# Side chain by side chain: a nanobody against LD-carboxypeptidase

Our target was an LD-carboxypeptidase from Actinomycetes, or possibly one domain of it. The site spanned a short stretch of strand, the loop that follows it, and the face of a neighbouring helix.

Here is the target sequence: MESLRYPPKPRPGDRVAVVSPSAGLPAVFPHVYELGLRRLREEFGLEPVEYPTTRALGADPRDRARDVTAAFADPTVTAVLATVGGTT

And here is the nanobody we started from: QVQLVESGGGLVQVGGSLRLSCVVSGSFHPNGYLGWYRQAPGKRREMVADIYGETYTNYAGSVKGRFTISRDNAKKTSYLQMNNVKPEDTGVYYCRLLYSNEYWGQGTQVTVSS

A model of the two together, with the target as the first chain:
């Protein structure tokens, strides 16, 4: 578990969670989403980690919230990124 | 094609124990949510337990401390250990897998006799 101090910026090779806390926009715009993942890997050297509802169009809001909780609880994840979208 | 097959249901005495198993065939994602839900006659299906990865678990308050969920990714299997069962635990138990898509088993009956 990383300390509660101010964390550093993500570095190349770091794992970053990609969650969809409101809506499954990656399911609606898969090409845009795939380009975003490619940019994370190629331009920033990061390892994106998808969660069970990241690409789910109609997921229950409780399952989306569980993704967010799991991402913050995972000690191997250095940052949590949300896909762009509306609210639940 | 993903299929979930539950087993281990049946009749159990109050205070007894039962272990349910759910085997996933087809595509299996080690980071999916594997869960157990139940439905008693005339009631809505309710969450009992689920597990993310190897150790991140969530339980309904009514079963916390009595039931334990676990998974074996090598066997593509989810387990629900039911201890100290009560009459209100009676119902059809369904296995669930969520990773982008949601999959359900056909259910296995658990009946707690007094």
């Amino acid at each position: 578990m990383e300390s509660l101090r101010y964390p550093p910026k993500p570095r190349p090779g770091d794992r970053v969670a990609v969650v969809s806390p409101s809506a499954g926009l990656p399911a609606v715009f898969p090409h845009v989403y795939e380009l975003g993942l490619r940019r994370l890997r190629e331009e920033f050297g990061l390892e994106p980690v998808e969660y069970p509802t990241t690409r789910a169009l109609g997921a229950d809001p409780r399952d989306r919230a569980r993704d967010v909780t799991a991402a913050f609880a995972d000690p191997t994840v250095t940052a949590v990124l949300a896909t762009v979208g509306g609210t639940t | 094609q993903v299929q979930l097959v539950e087993s281990g249901g049946g009749l159990v005495q109050v205070g007894g124990s039962l272990r349910l198993s759910c085997v996933v065939s087809g595509s299996f994602h080690p980071n999916g949510y594997l869960g157990w839900y139940r439905q008693a006659p005339g009631k809505r299906r309710e969450m009992v337990a689920d597990i993310y990865g190897e150790t991140y678990t969530n339980y309904a308050g009514s079963v916390k401390g009595r039931f334990t969920i676990s998974r074996d990714n090598a066997k593509k299997t989810s387990y629900l250990q039911m201890n100290n069962v009560k009459p209100e635990d009676t119902g059809v138990y369904y296995c669930r897998l969520l990773y982008s898509n949601e999959y359900w088993g056909q259910g296995t009956q658990v009946t707690v006799s007094s």

Keep in mind that every structure and outcome was computed rather than measured, and could be mistaken. I will number residues sequentially along each chain, without an antibody scheme.

On the target, the strand supplied Val49 and Glu50, and the loop Tyr51, Pro52, Thr53, Arg55 and Ala56. The helix presented charged Asp63, Arg66 and Asp67, followed by the smaller Thr69, Ala70 and Ala73.

In the starting binder, Tyr33 of CDR1 reached both loop and helix. CDR2 contributed Asp50, Tyr52, Tyr56 and Asn58, mostly facing the helix. In CDR3, Arg96, Leu98, Tyr99, Ser100 and Glu102 gathered around target Pro52 and Asp63. In each round, a script made one replacement in the best design so far, which I will call the baseline.

## 1. Y33W

With Y33W engineered into CDR1, the target was predicted to find the binder a tighter partner. The tyrosine had rested against target Pro52, Arg66 and Asp67, hydrogen bonding to the Asp67 side chain and to the backbone of Arg66 and Asp67. Tryptophan gave up the backbone bonds and the packing against Asp67, kept the rest, and reached target Ala70.

Elsewhere, binder Tyr99 gained a hydrogen bond to target Glu50, while binder Arg96 came near the like charge of target Arg66. The broader ring may have covered the surface between loop and helix well enough to outweigh the costs. Trp33 entered the baseline.

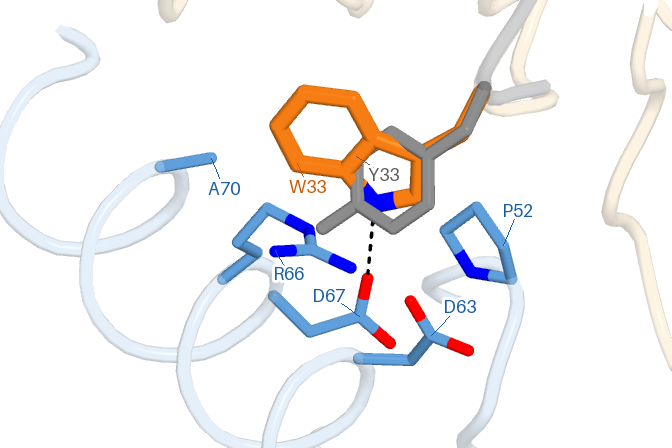
Y33W among target Pro52, Asp63, Arg66, Asp67 and Ala70, with the old side chain gray, the new one orange and the target's residues blue. Only one of the repeated predictions is pictured each time, with dashes for its possible hydrogen bonds; some don't hold up in repeat predictions, and the text doesn't count them.

## 2. G32S

Grafting G32S onto the baseline improved its predicted grip on the target. Both glycine and serine only grazed target Pro52, so the contacts did not explain the gain. Glycine is very flexible, and serine may have steadied CDR1 next to Trp33. We carried Ser32 forward.

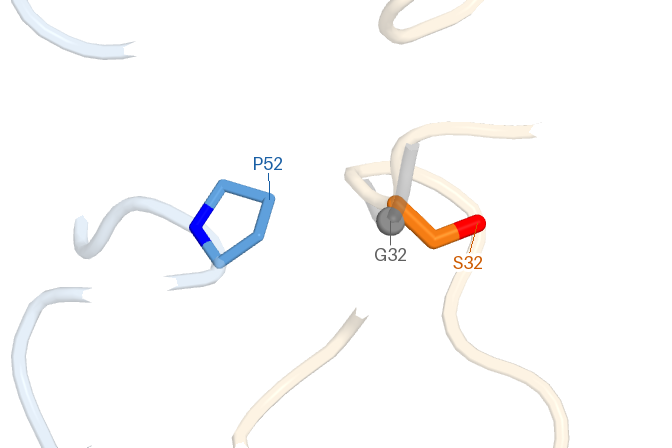
G32S beside target Pro52.

## 3. S32T

S32T, at that same position, came out behind the baseline in the predictions. Threonine made the same faint contact with target Pro52, leaving no visible cause. It keeps the hydroxyl but adds a methyl branch near the backbone, which perhaps crowded the binder's loop. Serine stayed.

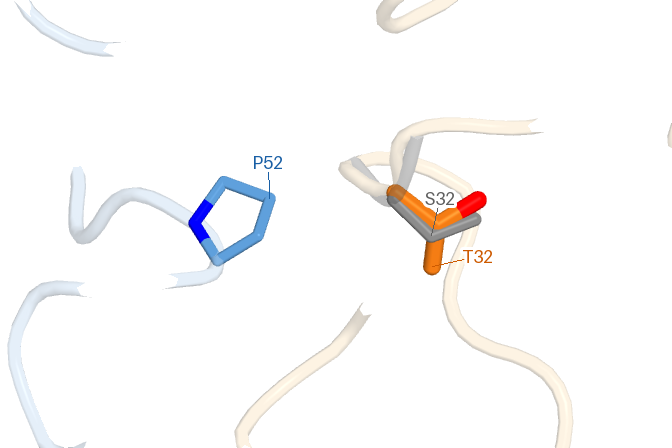
S32T with target Pro52.

## 4. Y56T

The Y56T variant's predicted affinity sank below the baseline's. By this round, Tyr56 in CDR2 lay along the target helix, over Thr69, Ala70 and Ala73. Threonine reached only Ala70, and binder Tyr52 lost its own contact with that alanine. Small side chains leave a shallow surface on a helix, which a broad ring probably covered better. We kept Tyr56.

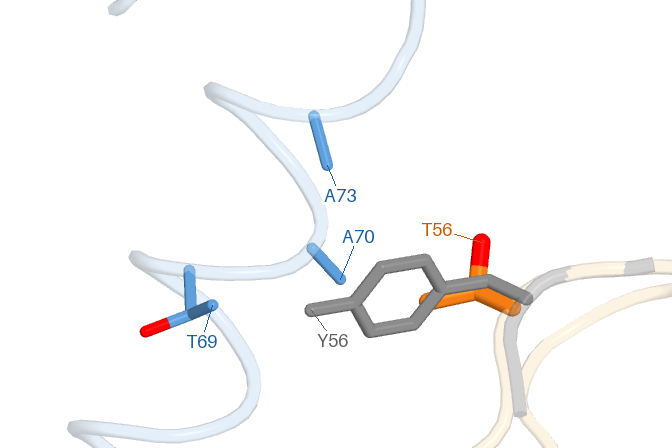
Y56T facing target Thr69, Ala70 and Ala73.

## 5. Y99V

With Y99V built into CDR3, the target was expected to find the binder a looser partner. Tyrosine had hydrogen bonded to target Glu50 and leaned against Pro52. Valine, short and without a hydroxyl, merely brushed target Pro52 and Thr53.

Next door, binder Ser100 lost its backbone hydrogen bond to target Pro52, suggesting that the tyrosine also helped to position this part of CDR3. The baseline kept Tyr99.

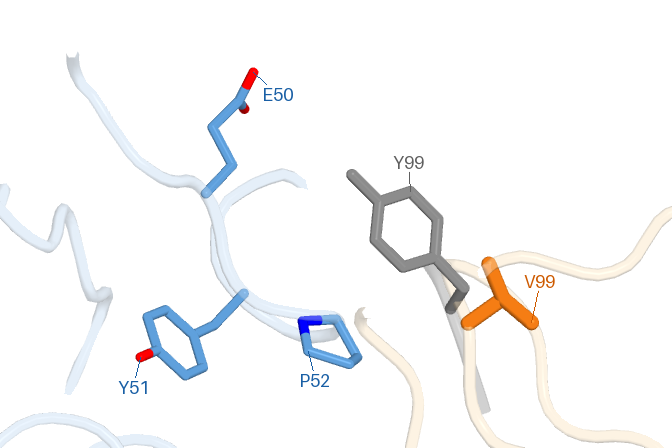
Y99V near target Glu50, Tyr51 and Pro52.

## 6. D50G

Putting D50G into the baseline greatly loosened its modelled grip. Asp50 in CDR2 had formed a salt bridge with target Arg66, and glycine has no side chain to offer that charge. The variant could not be placed reliably on the target, so its contacts were unknown. I would infer that the salt bridge was an important anchor. Asp50 remained.

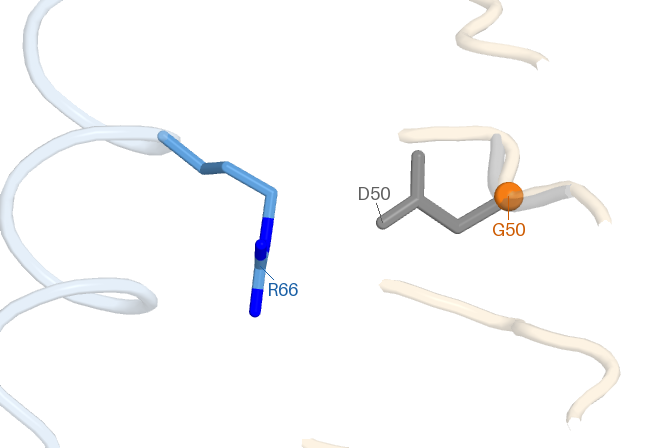
D50G laid onto the earlier design's pose, with target Arg66.

## 7. S100G

S100G was predicted to come out about level with the baseline. This CDR3 residue hydrogen bonded to target Pro52, backbone to backbone, and glycine preserved the bond. That makes chemical sense, because such a bond needs no side-chain atoms as long as the loop holds its shape. With no clear gain, Ser100 stayed.

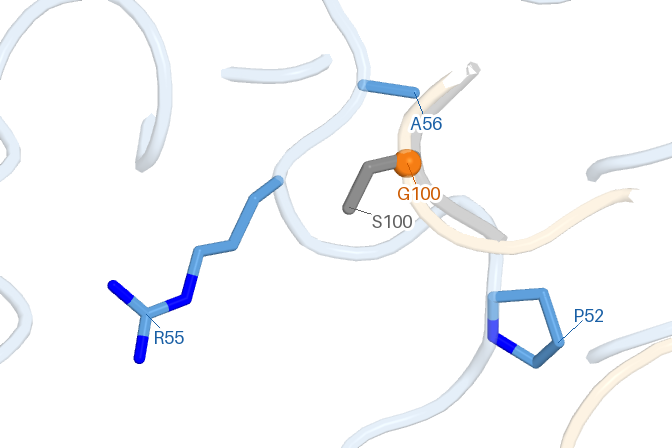
S100G alongside target Pro52, Arg55 and Ala56.

## 8. N31F

The N31F variant's computed affinity fell below that of the baseline. Like the asparagine, phenylalanine at this CDR1 position hardly met target Pro52, and binder Tyr52 lost contact with target Ala70. The replacement seemed to trade a polar group for a greasy ring that found nothing to cover. It was set aside.

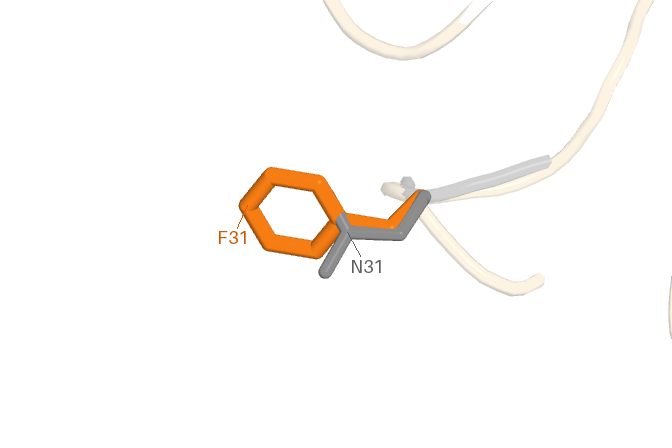
N31F, with no target residue close enough to be drawn.

## 9. L98M

Engineering L98M into CDR3 gave the target a looser predicted partner. Leucine had nestled against target Pro52 and Asp63, spanning loop and helix. Methionine kept Pro52 but exchanged Asp63 for Thr53, so it lay against the loop alone. Both side chains are hydrophobic, which suggests that leucine's compact, branched shape mattered. We retained Leu98.

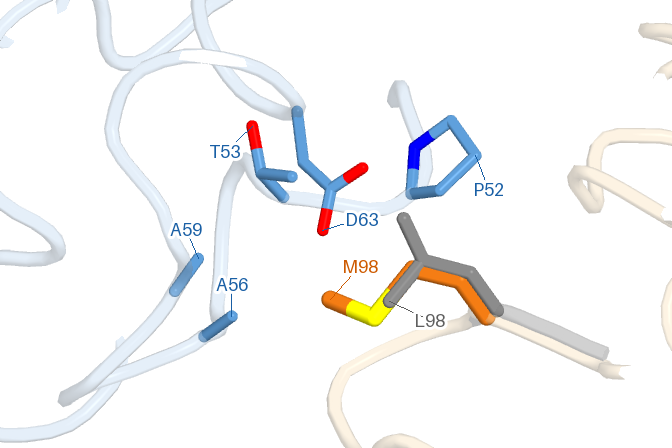
L98M among target Pro52, Thr53, Ala56, Ala59 and Asp63.

## 10. S32D

Grafting S32D onto the baseline weakened its computed hold on the target. Contact with target Pro52 remained marginal and again offered no explanation. Serine had now ranked above glycine, threonine and aspartate, so this spot in CDR1 may have preferred a small, neutral, unbranched side chain. The baseline did not change.

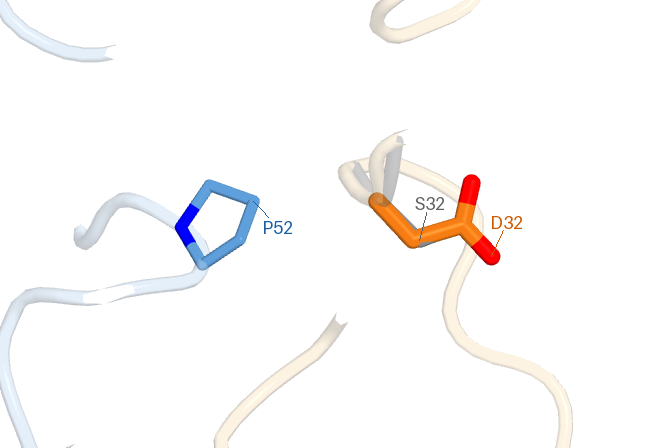
S32D next to target Pro52.

## 11. N31I

N31I came out far behind the baseline in the modelling. Asn31 had only skimmed target Pro52, and the variant yielded no trustworthy arrangement of the complex, so contacts could not account for so large a drop. Asparagine tolerates backbone shapes that hydrophobic residues, especially branched isoleucine, adopt less readily, and CDR1 may have needed one of those. We kept Asn31.

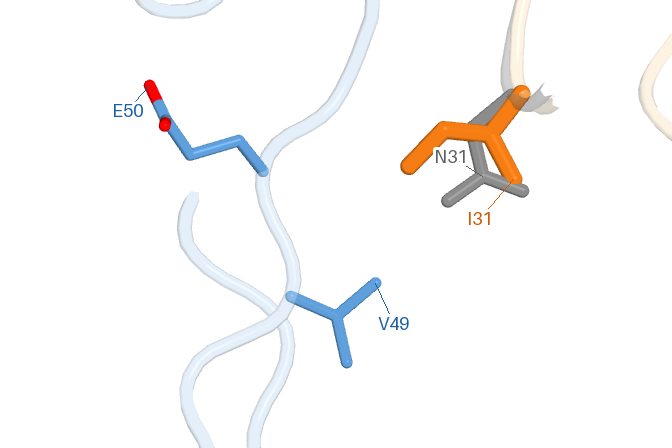
N31I with target Val49 and Glu50.

## 12. Y99A

The Y99A variant's predicted affinity sank far below the baseline's. Alanine removed both the hydroxyl that had bonded to target Glu50 and the ring that had covered Pro52, and no dependable binding geometry emerged. Its lone methyl presumably replaced even less of the tyrosine than valine had. Tyr99 stayed in CDR3.

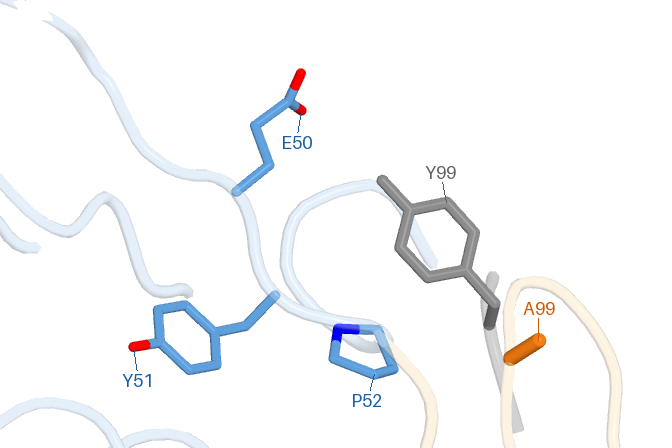
Y99A beside target Glu50, Tyr51 and Pro52.

## 13. L98N

With L98N in place, the target was predicted to find the binder a much looser partner. Leucine had fitted against target Pro52 and Asp63, whereas the variant's position on the target was too uncertain to read. Asparagine is roughly similar in shape but polar, so the nonpolar surface offered to the proline probably mattered too. The replacement was dropped.

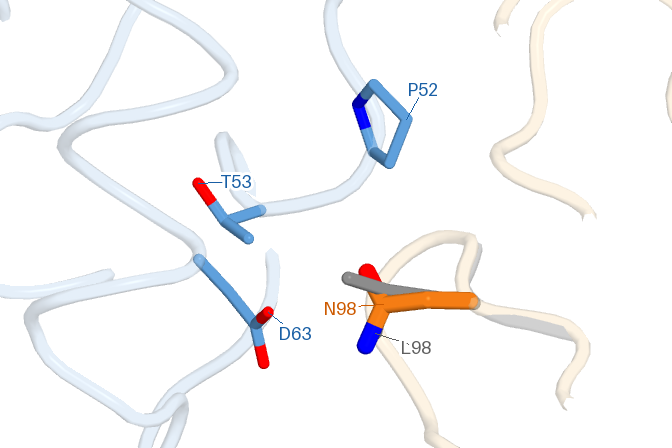
L98N laid onto the earlier design's pose, with target Pro52, Thr53 and Asp63.

## 14. Y52L

Grafting Y52L onto the baseline greatly improved its predicted grip. This CDR2 tyrosine had pressed against target Tyr51, Pro52 and Ala70. Leucine kept Tyr51 and Pro52 but let go of Ala70, and binder Tyr56 lost target Thr69.

The gains came over at the strand. Binder Asn31 now hydrogen bonded to the backbone of target Glu50, and binder Tyr99 settled against that same glutamate. My reading is that the smaller side chain let the binder seat itself better toward the strand, which is a good reason to inspect the whole interface after any replacement. Leu52 joined the baseline.

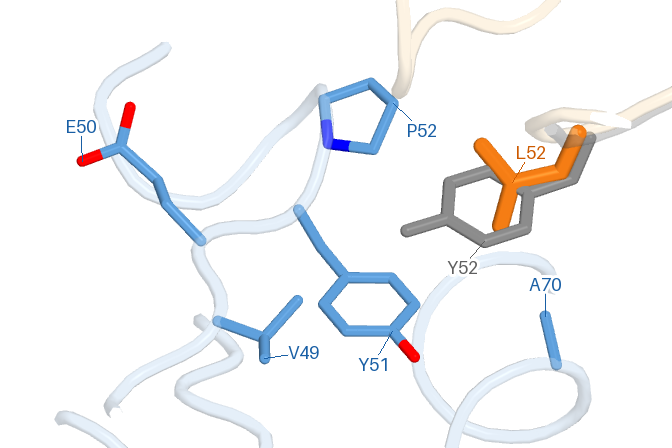
Y52L among target Val49, Glu50, Tyr51, Pro52 and Ala70.

## 15. Y99M

Y99M was computed to come out far behind this new baseline. Tyr99 had been lying against target Glu50 and Pro52 while hydrogen bonding to the glutamate. Methionine managed only a glancing contact with Pro52. Binder Leu98 also came away from that proline, and binder Ser100 lost its backbone bond to it. A flexible chain apparently could not brace CDR3 as the ring had, and Tyr99 remained.

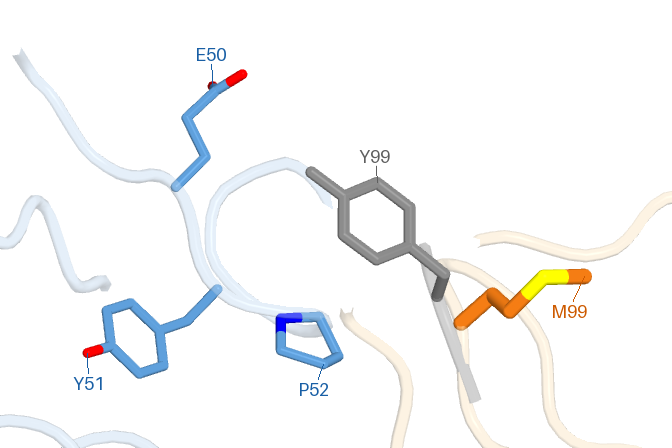
Y99M facing target Glu50, Tyr51 and Pro52.

## 16. Y99L

The Y99L variant's modelled affinity dropped far below the baseline's. Leucine lost the tyrosine's hydrogen bond and packing with target Glu50 and scarcely reached Pro52. The backbone bond from binder Ser100 to that proline disappeared as well. Hydrophobic bulk seemed insufficient, although no variant separated the value of the ring from that of its hydroxyl. We kept the tyrosine.

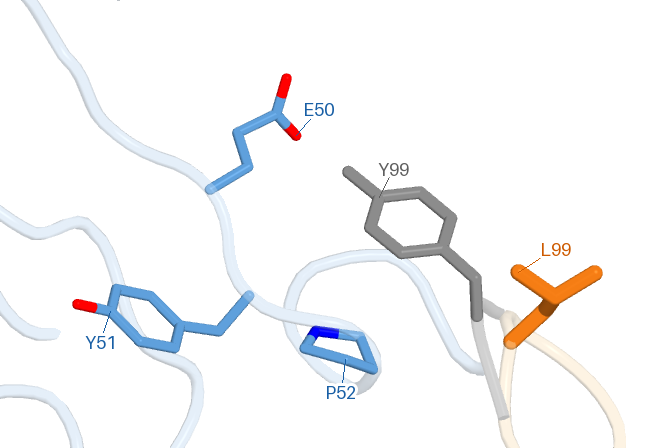
Y99L with target Glu50, Tyr51 and Pro52.

## 17. L98D

Engineering L98D into the binder made it a far looser predicted partner for the target. Leucine's snug contact with target Pro52 and Asp63 was gone. Aspartate formed a salt bridge with target Arg66, and binder Glu102 no longer sat near the like charge of target Asp63, but the new carboxylate now did. Lost packing and that repulsion probably outweighed the bridge. Leu98 stayed.

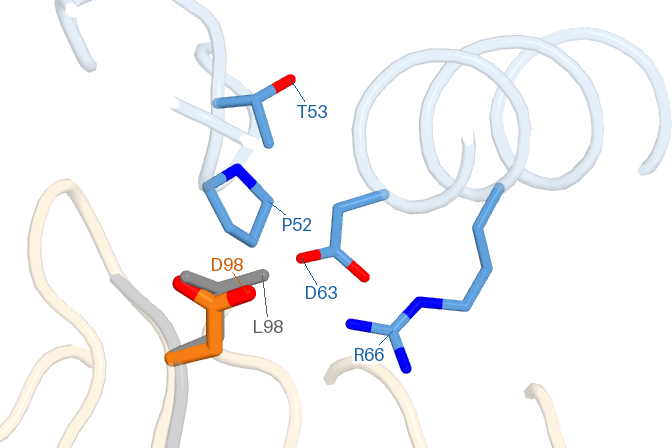
L98D among target Pro52, Thr53, Asp63 and Arg66.

## What this target wants from a binder

The best design overall carried G32S, Y33W and Y52L. It ranked far above the start, and its interface was predicted with confidence.

Here is its sequence: QVQLVESGGGLVQVGGSLRLSCVVSGSFHPNSWLGWYRQAPGKRREMVADILGETYTNYAGSVKGRFTISRDNAKKTSYLQMNNVKPEDTGVYYCRLLYSNEYWGQGTQVTVSS

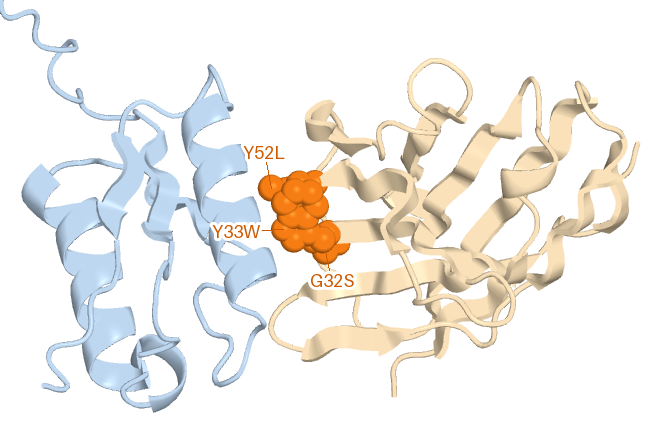
The whole final complex, with the target pale blue, the binder pale orange and the side chains that differ from the start as orange spheres.

So what should you take away? The predictions favored surrounding target Pro52 with well-fitted aromatic and aliphatic side chains. On the binder, that meant a broad tryptophan at 33, leucine rather than tyrosine at 52, leucine at 98, and a tyrosine at 99 that also engaged target Glu50. Along the helix, they favored binder Asp50 paired with target Arg66, and the ring of binder Tyr56 over target Ala70 and Ala73. Binder Arg96 formed a salt bridge with target Asp63, but was never varied.

At the binder's edges, the predictions favored polar Asn31 and small, neutral Ser32, while position 100 worked through its backbone and accepted either serine or glycine. They argued against hydrophobic residues at 31, threonine or aspartate at 32, removing the acid at 50, and shrinking 56. Within CDR3, they favored keeping methionine and especially polar or acidic side chains out of 98, and avoiding nonaromatic substitutes for Tyr99.